Q: What is the target, and where does the binder sit on it?

A: It is a bacterial thioredoxin, a thiol reductase. The binder, a nanobody, is modelled against a site made of a helix, strands and neighbouring loops. Every structure and binding effect here is computed, not measured.

Q: The target sequence is: MPMMSLLKYLEGRMSSIKIIHCTSSSCGVCTSLTPKLSKLSEGLGIDYEEVDVTVSNSEAIKYRVLSAPTILLMVEGKEYLRENGYISLDKFKDKILRVKSLMDE

The starting nanobody is: QVQLVESGGGLVQPGGSLRLSCVDSRSISSIYSGNWYRQAPGKERELVAALYSGQPAQYADSVKGRFTISRDNAKNTVYLQMRDLKPEDTAVYYCNLQELGEGPDGPWGQGTQVTVSS

The predicted pose of the binder on its target:
Amino acid sequence: MPMMSLLKYLEGRMSSIKIIHCTSSSCGVCTSLTPKLSKLSEGLGIDYEEVDVTVSNSEAIKYRVLSAPTILLMVEGKEYLRENGYISLDKFKDKILRVKSLMDE
Amino acid sequence: QVQLVESGGGLVQPGGSLRLSCVDSRSISSIYSGNWYRQAPGKERELVAALYSGQPAQYADSVKGRFTISRDNAKNTVYLQMRDLKPEDTAVYYCNLQELGEGPDGPWGQGTQVTVSS
Repeated sequence: MPMMSLLKYLEGRMSSIKIIHCTSSSCGVCTSLTPKLSKLSEGLGIDYEEVDVTVSNSEAIKYRVLSAPTILLMVEGKEYLRENGYISLDKFKDKILRVKSLMDE
Repeated sequence: QVQLVESGGGLVQPGGSLRLSCVDSRSISSIYSGNWYRQAPGKERELVAALYSGQPAQYADSVKGRFTISRDNAKNTVYLQMRDLKPEDTAVYYCNLQELGEGPDGPWGQGTQVTVSS
């Protein structure tokens, strides 16, 4: 496979899948989750975005978030996974891998 | 397109109860998420209750212990049971329902008015 075609394939898949970490200024757990989620997204080749829902009411409404931490998996702008409160990153990773495998079909 | 119809609002006295309904006219197999918002005159719309499949219901602090969100997949309906209503609960209430893998697209309905006054 030519390197240009492989890079385009990877970029397309990375840009179509994103983890969104909804945080708040009062969320102590969010600080410890950020590096773990960033590492997870890098290892899986997917995008990562952090949104402070206490700063942006429009983002809180858009993502329907009442509390932090909340993590979302978005695929082409559509929500496929959501976890909040006590979050098991191992289980979340397993769910992401299942979603990715369905896209490869 | 998605057609969401809110109903069940009305005029009640403080301490009263209302049960709001949100019906989606689409033929969906199951509800992944149900959400209720409210907007009082001159204020921003706020999320008051959220229910996601596999997670406990969540509520804004201002309504915790008084409001209960629930769903009925057979009827494509989400409910908001409101108890111990207060004048500050006066607002137009809007809902949103989604299947898994949907975006937040779709029109806002006209909502249902809740007025709490003595």

Numbering each chain sequentially, without an antibody scheme, what touches what?

A: The binder's framework meets target N57, I61, R64 and L66. CDR1 and CDR3 both reach target R64 and E79, while CDR2 lies against target R64, L66, S67, R82 and N84.

Q: Does mutating the binder from A to N at position 50 and Y to T at position 52 reduce its affinity?

A: No, it greatly raises predicted affinity, and this design becomes the parent sequence. In CDR2, N50 only grazes the target, as alanine does. Binder Y52 lies against target R64 and R82 and hydrogen bonds to R82, whereas T52 keeps just the R82 packing. Binder E102 loses its backbone bond to target E79, but binder Q55 gains packing against target E83 and N84 and a bond to the N84 backbone. Removing the ring may let CDR2 settle closer, though neither mutation is isolated.

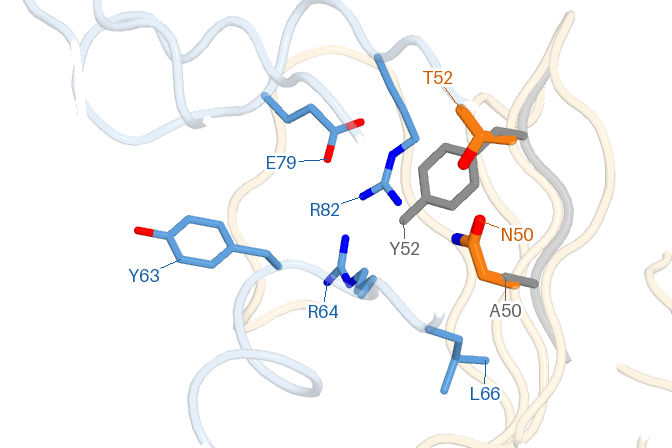
A to N at position 50 and Y to T at position 52, old side chains gray and new orange, with target residues including R64 and R82 blue. Only one of the repeated predictions is pictured each time, with dashes for its possible hydrogen bonds; only those that persist from model to model count as bonds in the text.

Q: I wonder whether N to A at position 50 with T to H at position 52 makes a weaker binder.

A: Not weaker, just about equivalent in the predictions, so the parent sequence stays. Binder H52 adds packing against target R64 and a hydrogen bond to R82, while A50 remains a light contact. Histidine may offset a cost of losing asparagine.

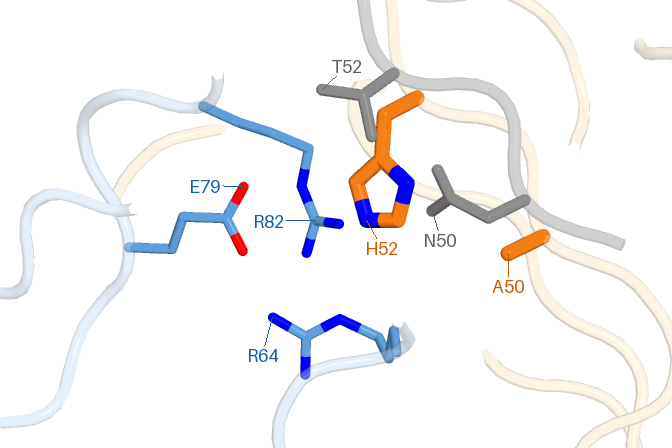
N to A at position 50 and T to H at position 52, with target R64, E79 and R82.

Q: True or false: T to Y at position 52 with Q to D at position 55 would outperform the parent sequence.

A: False, it is predicted to underperform. Tyrosine regains its contacts with target R64 and R82. However, binder Q55 bonds to the backbone of target R82 and N84, while D55 merely brushes N84. Aspartate is probably too short, and its charge may sit poorly near target E83.

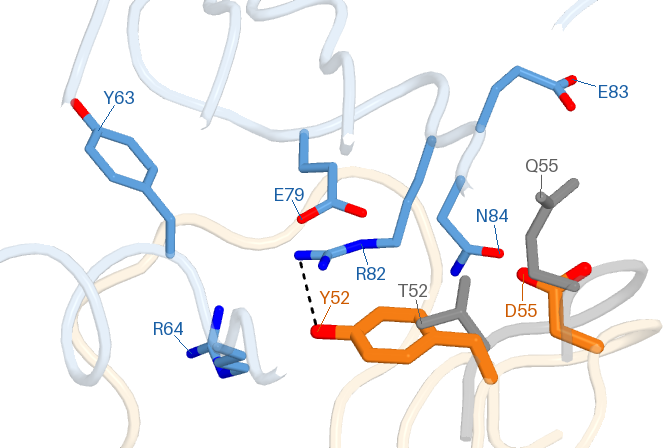
T to Y at position 52 and Q to D at position 55, with target R64, R82, E83 and N84.

Q: Does T to I at position 52 alone reduce affinity?

A: Yes, it reduces predicted affinity. Both side chains rest against target R82, but binder Q55 loses its packing with target R82 and E83 and its bond to the N84 backbone. The larger, nonpolar isoleucine seems to unsettle the loop.

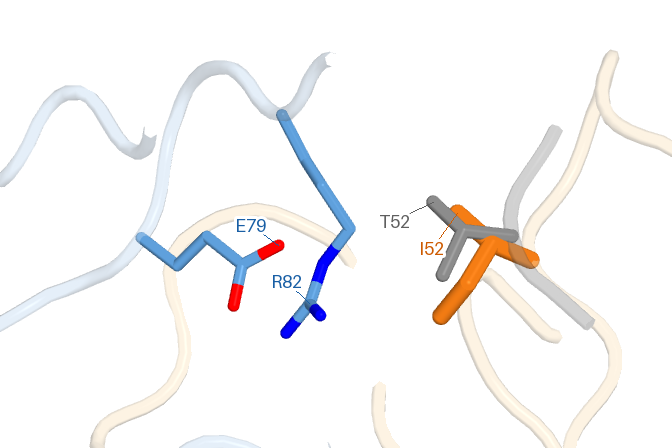
T to I at position 52, with target E79 and R82.

Q: Might Y to K at position 32 make this a weaker binder?

A: Yes, a far weaker one, as modelled. In CDR1, Y32 both lies against target E79 and hydrogen bonds to it. Lysine finds no lasting contact, and binder Q55 and Q58 lose contacts too. An opposite charge apparently cannot replace a well-placed ring and hydroxyl.

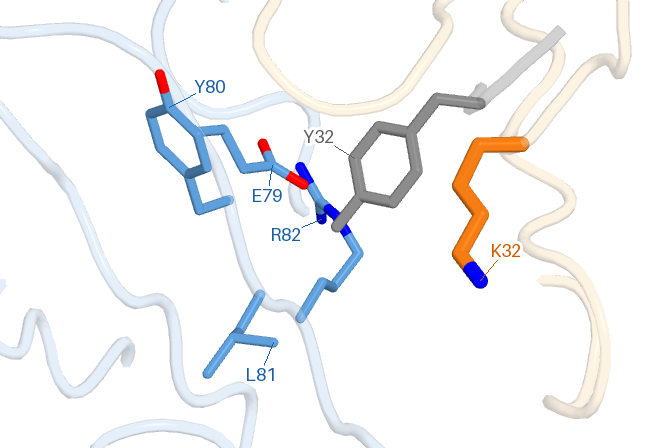
Y to K at position 32, with target E79 through R82.

Q: True or false: Y to L at position 59 with G to L at position 106 would outperform the parent sequence.

A: True, it is predicted to bind better, and both mutations carry forward. Binder position 59 in CDR2 only skims target L66 either way, and position 106 in CDR3 loses its faint touch on target R64. Binder N50 gains a hydrogen bond to target R82, so the benefit may be indirect, and neither leucine can be credited alone.

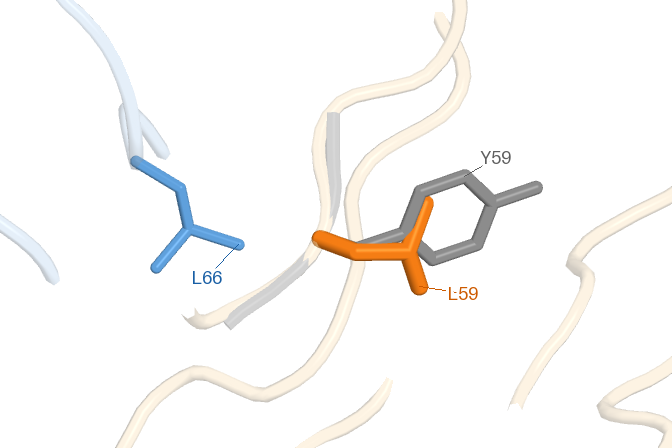
Y to L at position 59, with target L66.

Q: Does S to W at position 33 with Q to V at position 58 reduce affinity?

A: Yes, predicted affinity falls sharply. The binder cannot be placed reliably, so its new contacts are unknown. In the parent sequence, S33 of CDR1 grazes target R64, while Q58 of CDR2 hydrogen bonds to target L66, S67 and T70. A valine side chain cannot make those bonds, and tryptophan may crowd the interface; either could be responsible.

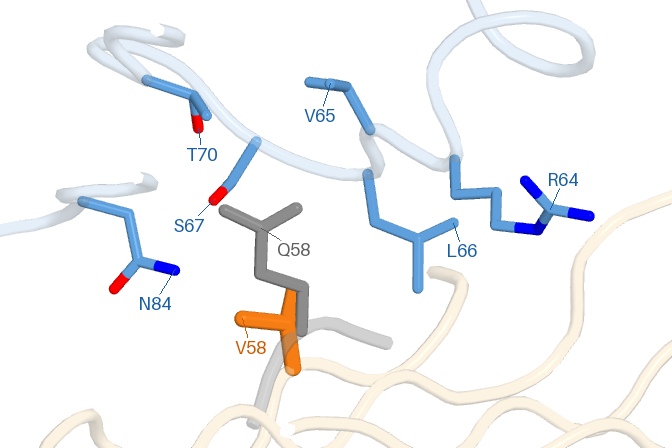
Q to V at position 58, with target L66, S67, T70 and N84.

Q: I wonder whether P to L at position 56 with G to Q at position 101 weakens binding.

A: Yes, computed binding is much weaker. Binder P56 nestles against target N84 and bonds to it through the backbone, whereas leucine hardly reaches it. In CDR3, Q101 keeps glycine's backbone bond to target E79 and adds packing against Y80. Binder N50 and Q55 lose contacts, suggesting that rigid proline helps shape CDR2.

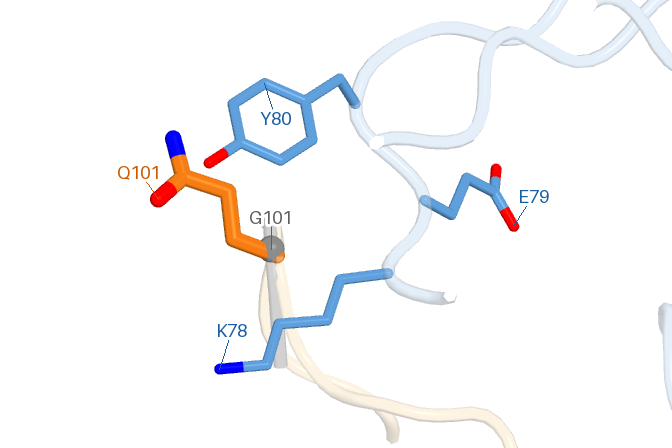
G to Q at position 101, with target K78, E79 and Y80.

Q: True or false: N to A at position 50 with G to F at position 103 would beat the parent sequence.

A: False, it is expected to bind less well. Alanine gives up the hydrogen bond to target R82, and binder Q55 and P56 lose contacts around target N84. In CDR3, F103 presses against target G77 and K78, where glycine only grazes K78, but this apparently does not compensate.

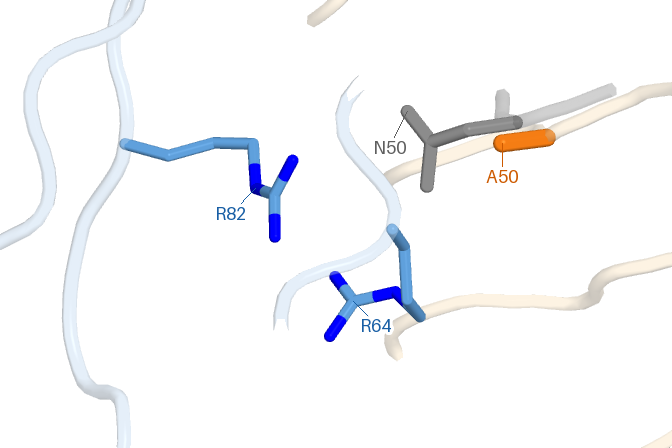
N to A at position 50, with target R64 and R82.

Q: Does Y to F at position 32 with L to E at position 59 reduce affinity?

A: Yes, it greatly reduces modelled affinity. Binder F32 still lies against target E79 but lacks the hydroxyl that bonds to it. Binder E59, like leucine, scarcely meets target L66, and several CDR2 contacts disappear. The missing hydroxyl is a plausible cause, though the new charge may contribute.

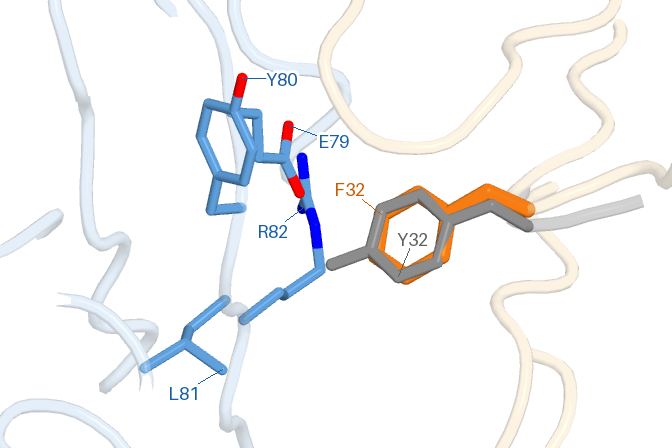
Y to F at position 32, with target E79 through R82.

Q: Might N to A at position 50 with P to D at position 104 make a weaker binder?

A: Yes, it is predicted to be weaker. Alanine again loses the bond to target R82, and binder P56 loses its bond to target N84. Position 104 in CDR3 touches the target only lightly with either residue, although replacing proline could loosen that loop.

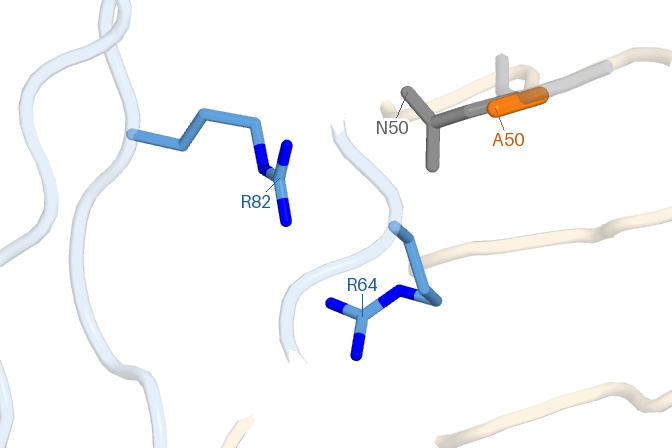
N to A at position 50, with target R64 and R82.

Q: True or false: T to L at position 52 with G to I at position 103 would outperform the parent sequence.

A: False, it is predicted to fall far short. Binder L52 keeps the packing against target R82, and I103 makes firmer contact with target K78. Yet binder N50 loses its bond to target R82, and binder Q55 its packing with R82 and E83. Like isoleucine, leucine at position 52 may disturb its neighbours.

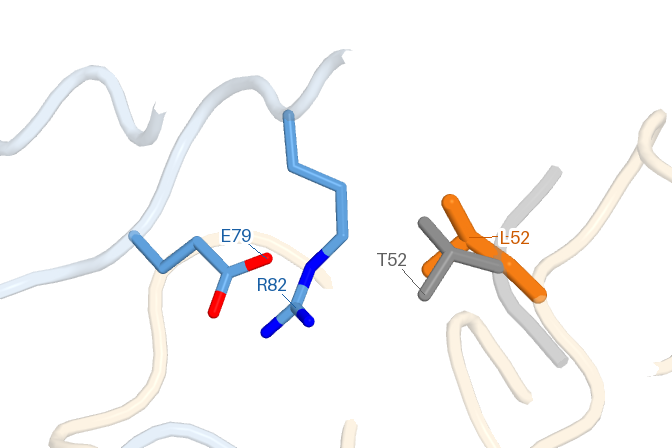
T to L at position 52, with target E79 and R82.

Q: Does restoring two tyrosines, T to Y at position 52 and L to Y at position 59, reduce affinity?

A: Yes, computed affinity drops. Binder Y52 gains a hydrogen bond to target R82 while N50 trades that partner for the target's R64 backbone. Binder Q55 still bonds to target N84, but loses its hold on that backbone and on E83. Binder position 59 stays marginal, so rearrangement around Y52 seems the likelier cause.

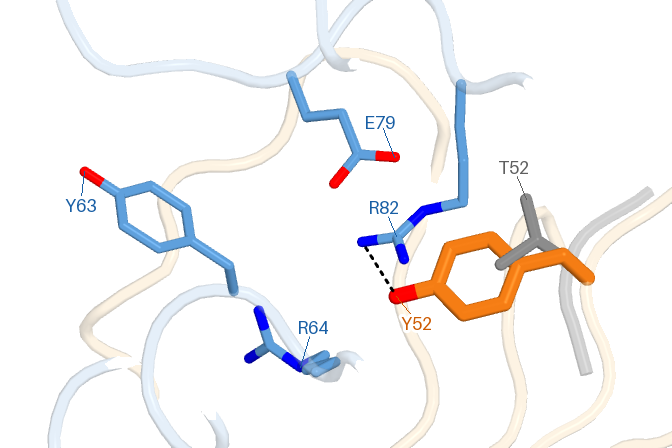
T to Y at position 52, with target Y63, R64, E79 and R82.

Q: I wonder whether Q to R at position 98 makes a weaker binder.

A: Not weaker; stronger, in fact, by prediction, and this becomes the parent sequence. In CDR3, Q98 hydrogen bonds to target R64, whereas R98 rests against it, bringing two positive charges close. Arginines can stack, but the contacts do not clearly explain the gain.

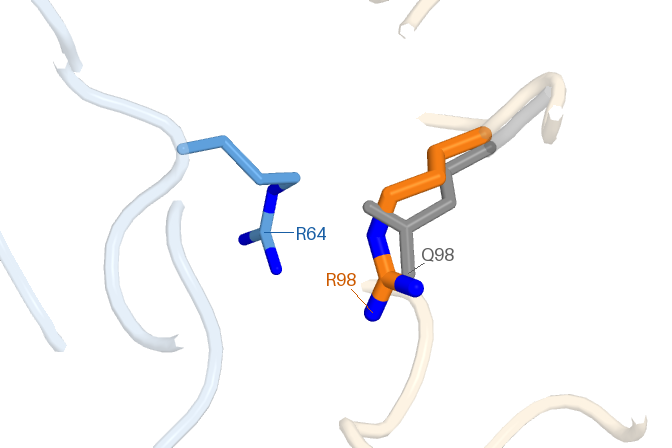
Q to R at position 98, with target R64.

Q: True or false: R to T at position 98 would outperform that parent sequence.

A: False, the two roughly tie in predicted binding, so arginine stays. Threonine hardly touches target R64, giving up both the packing and the charge repulsion, which may cancel out.

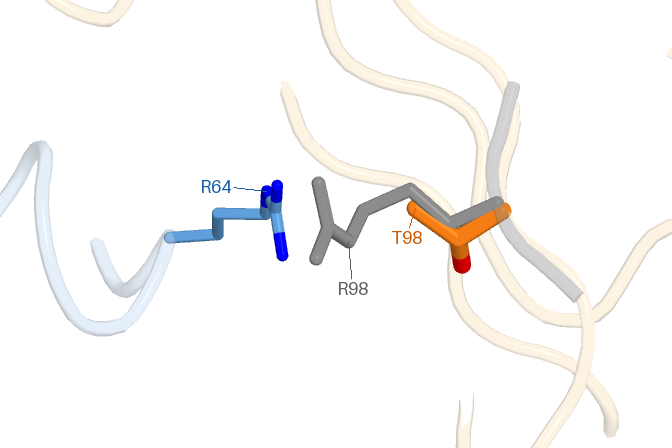
R to T at position 98, with target R64.

Q: Does N to P at position 35 reduce affinity?

A: Yes, it lowers predicted affinity. Either residue at this CDR1 position lies against target R64. Binder S33, Y37 and N50 gain hydrogen bonds, while Q55 loses packing with target N84. These contacts explain little; proline, lacking a backbone NH, may strain the binder's fold.

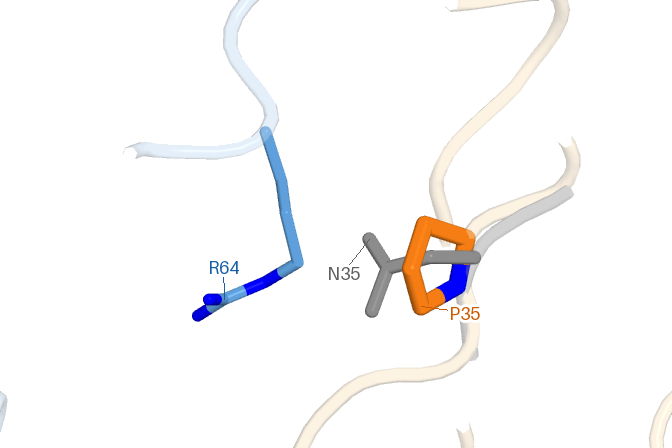
N to P at position 35, with target R64.

Q: Which design is best overall?

A: The one combining A to N at position 50, Y to T at position 52, Y to L at position 59, Q to R at position 98 and G to L at position 106. It is predicted to bind far better than the start, with a confidently modelled interface.

Its sequence is: QVQLVESGGGLVQPGGSLRLSCVDSRSISSIYSGNWYRQAPGKERELVANLTSGQPAQLADSVKGRFTISRDNAKNTVYLQMRDLKPEDTAVYYCNLRELGEGPDLPWGQGTQVTVSS

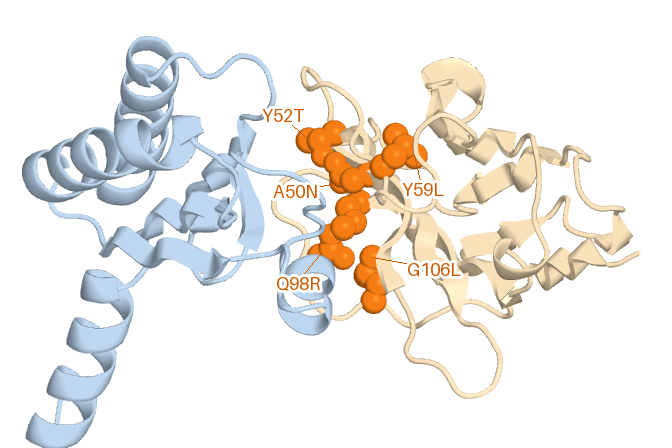
The final complex, target pale blue and binder pale orange, with side chains that differ from the start as orange spheres.

Q: What does this target want from a binder?

A: The predictions favor well-placed polar contacts. Target E79 is held by tyrosine at binder position 32 and the backbone of position 101. In CDR2, Q55 and P56 engage the target from R82 to N84, and binder Q58 bonds to target L66, S67 and T70. Binder L47 and L100 supply nonpolar packing.

Beside target R82, they favor small, polar N50 and T52 in the binder, although alanine paired with histidine does about as well. Facing target R64, they favor asparagine over proline at position 35, and arginine or threonine at position 98. Leucines at positions 59 and 106 are favored as a pair, for unclear reasons.

They disfavor lysine at position 32 and larger aliphatic residues at position 52. Designs that replace binder Q55, P56 or Q58 also fare worse, though each carries a second mutation. Extra CDR3 packing brings no predicted gain in designs that give up CDR2 contacts.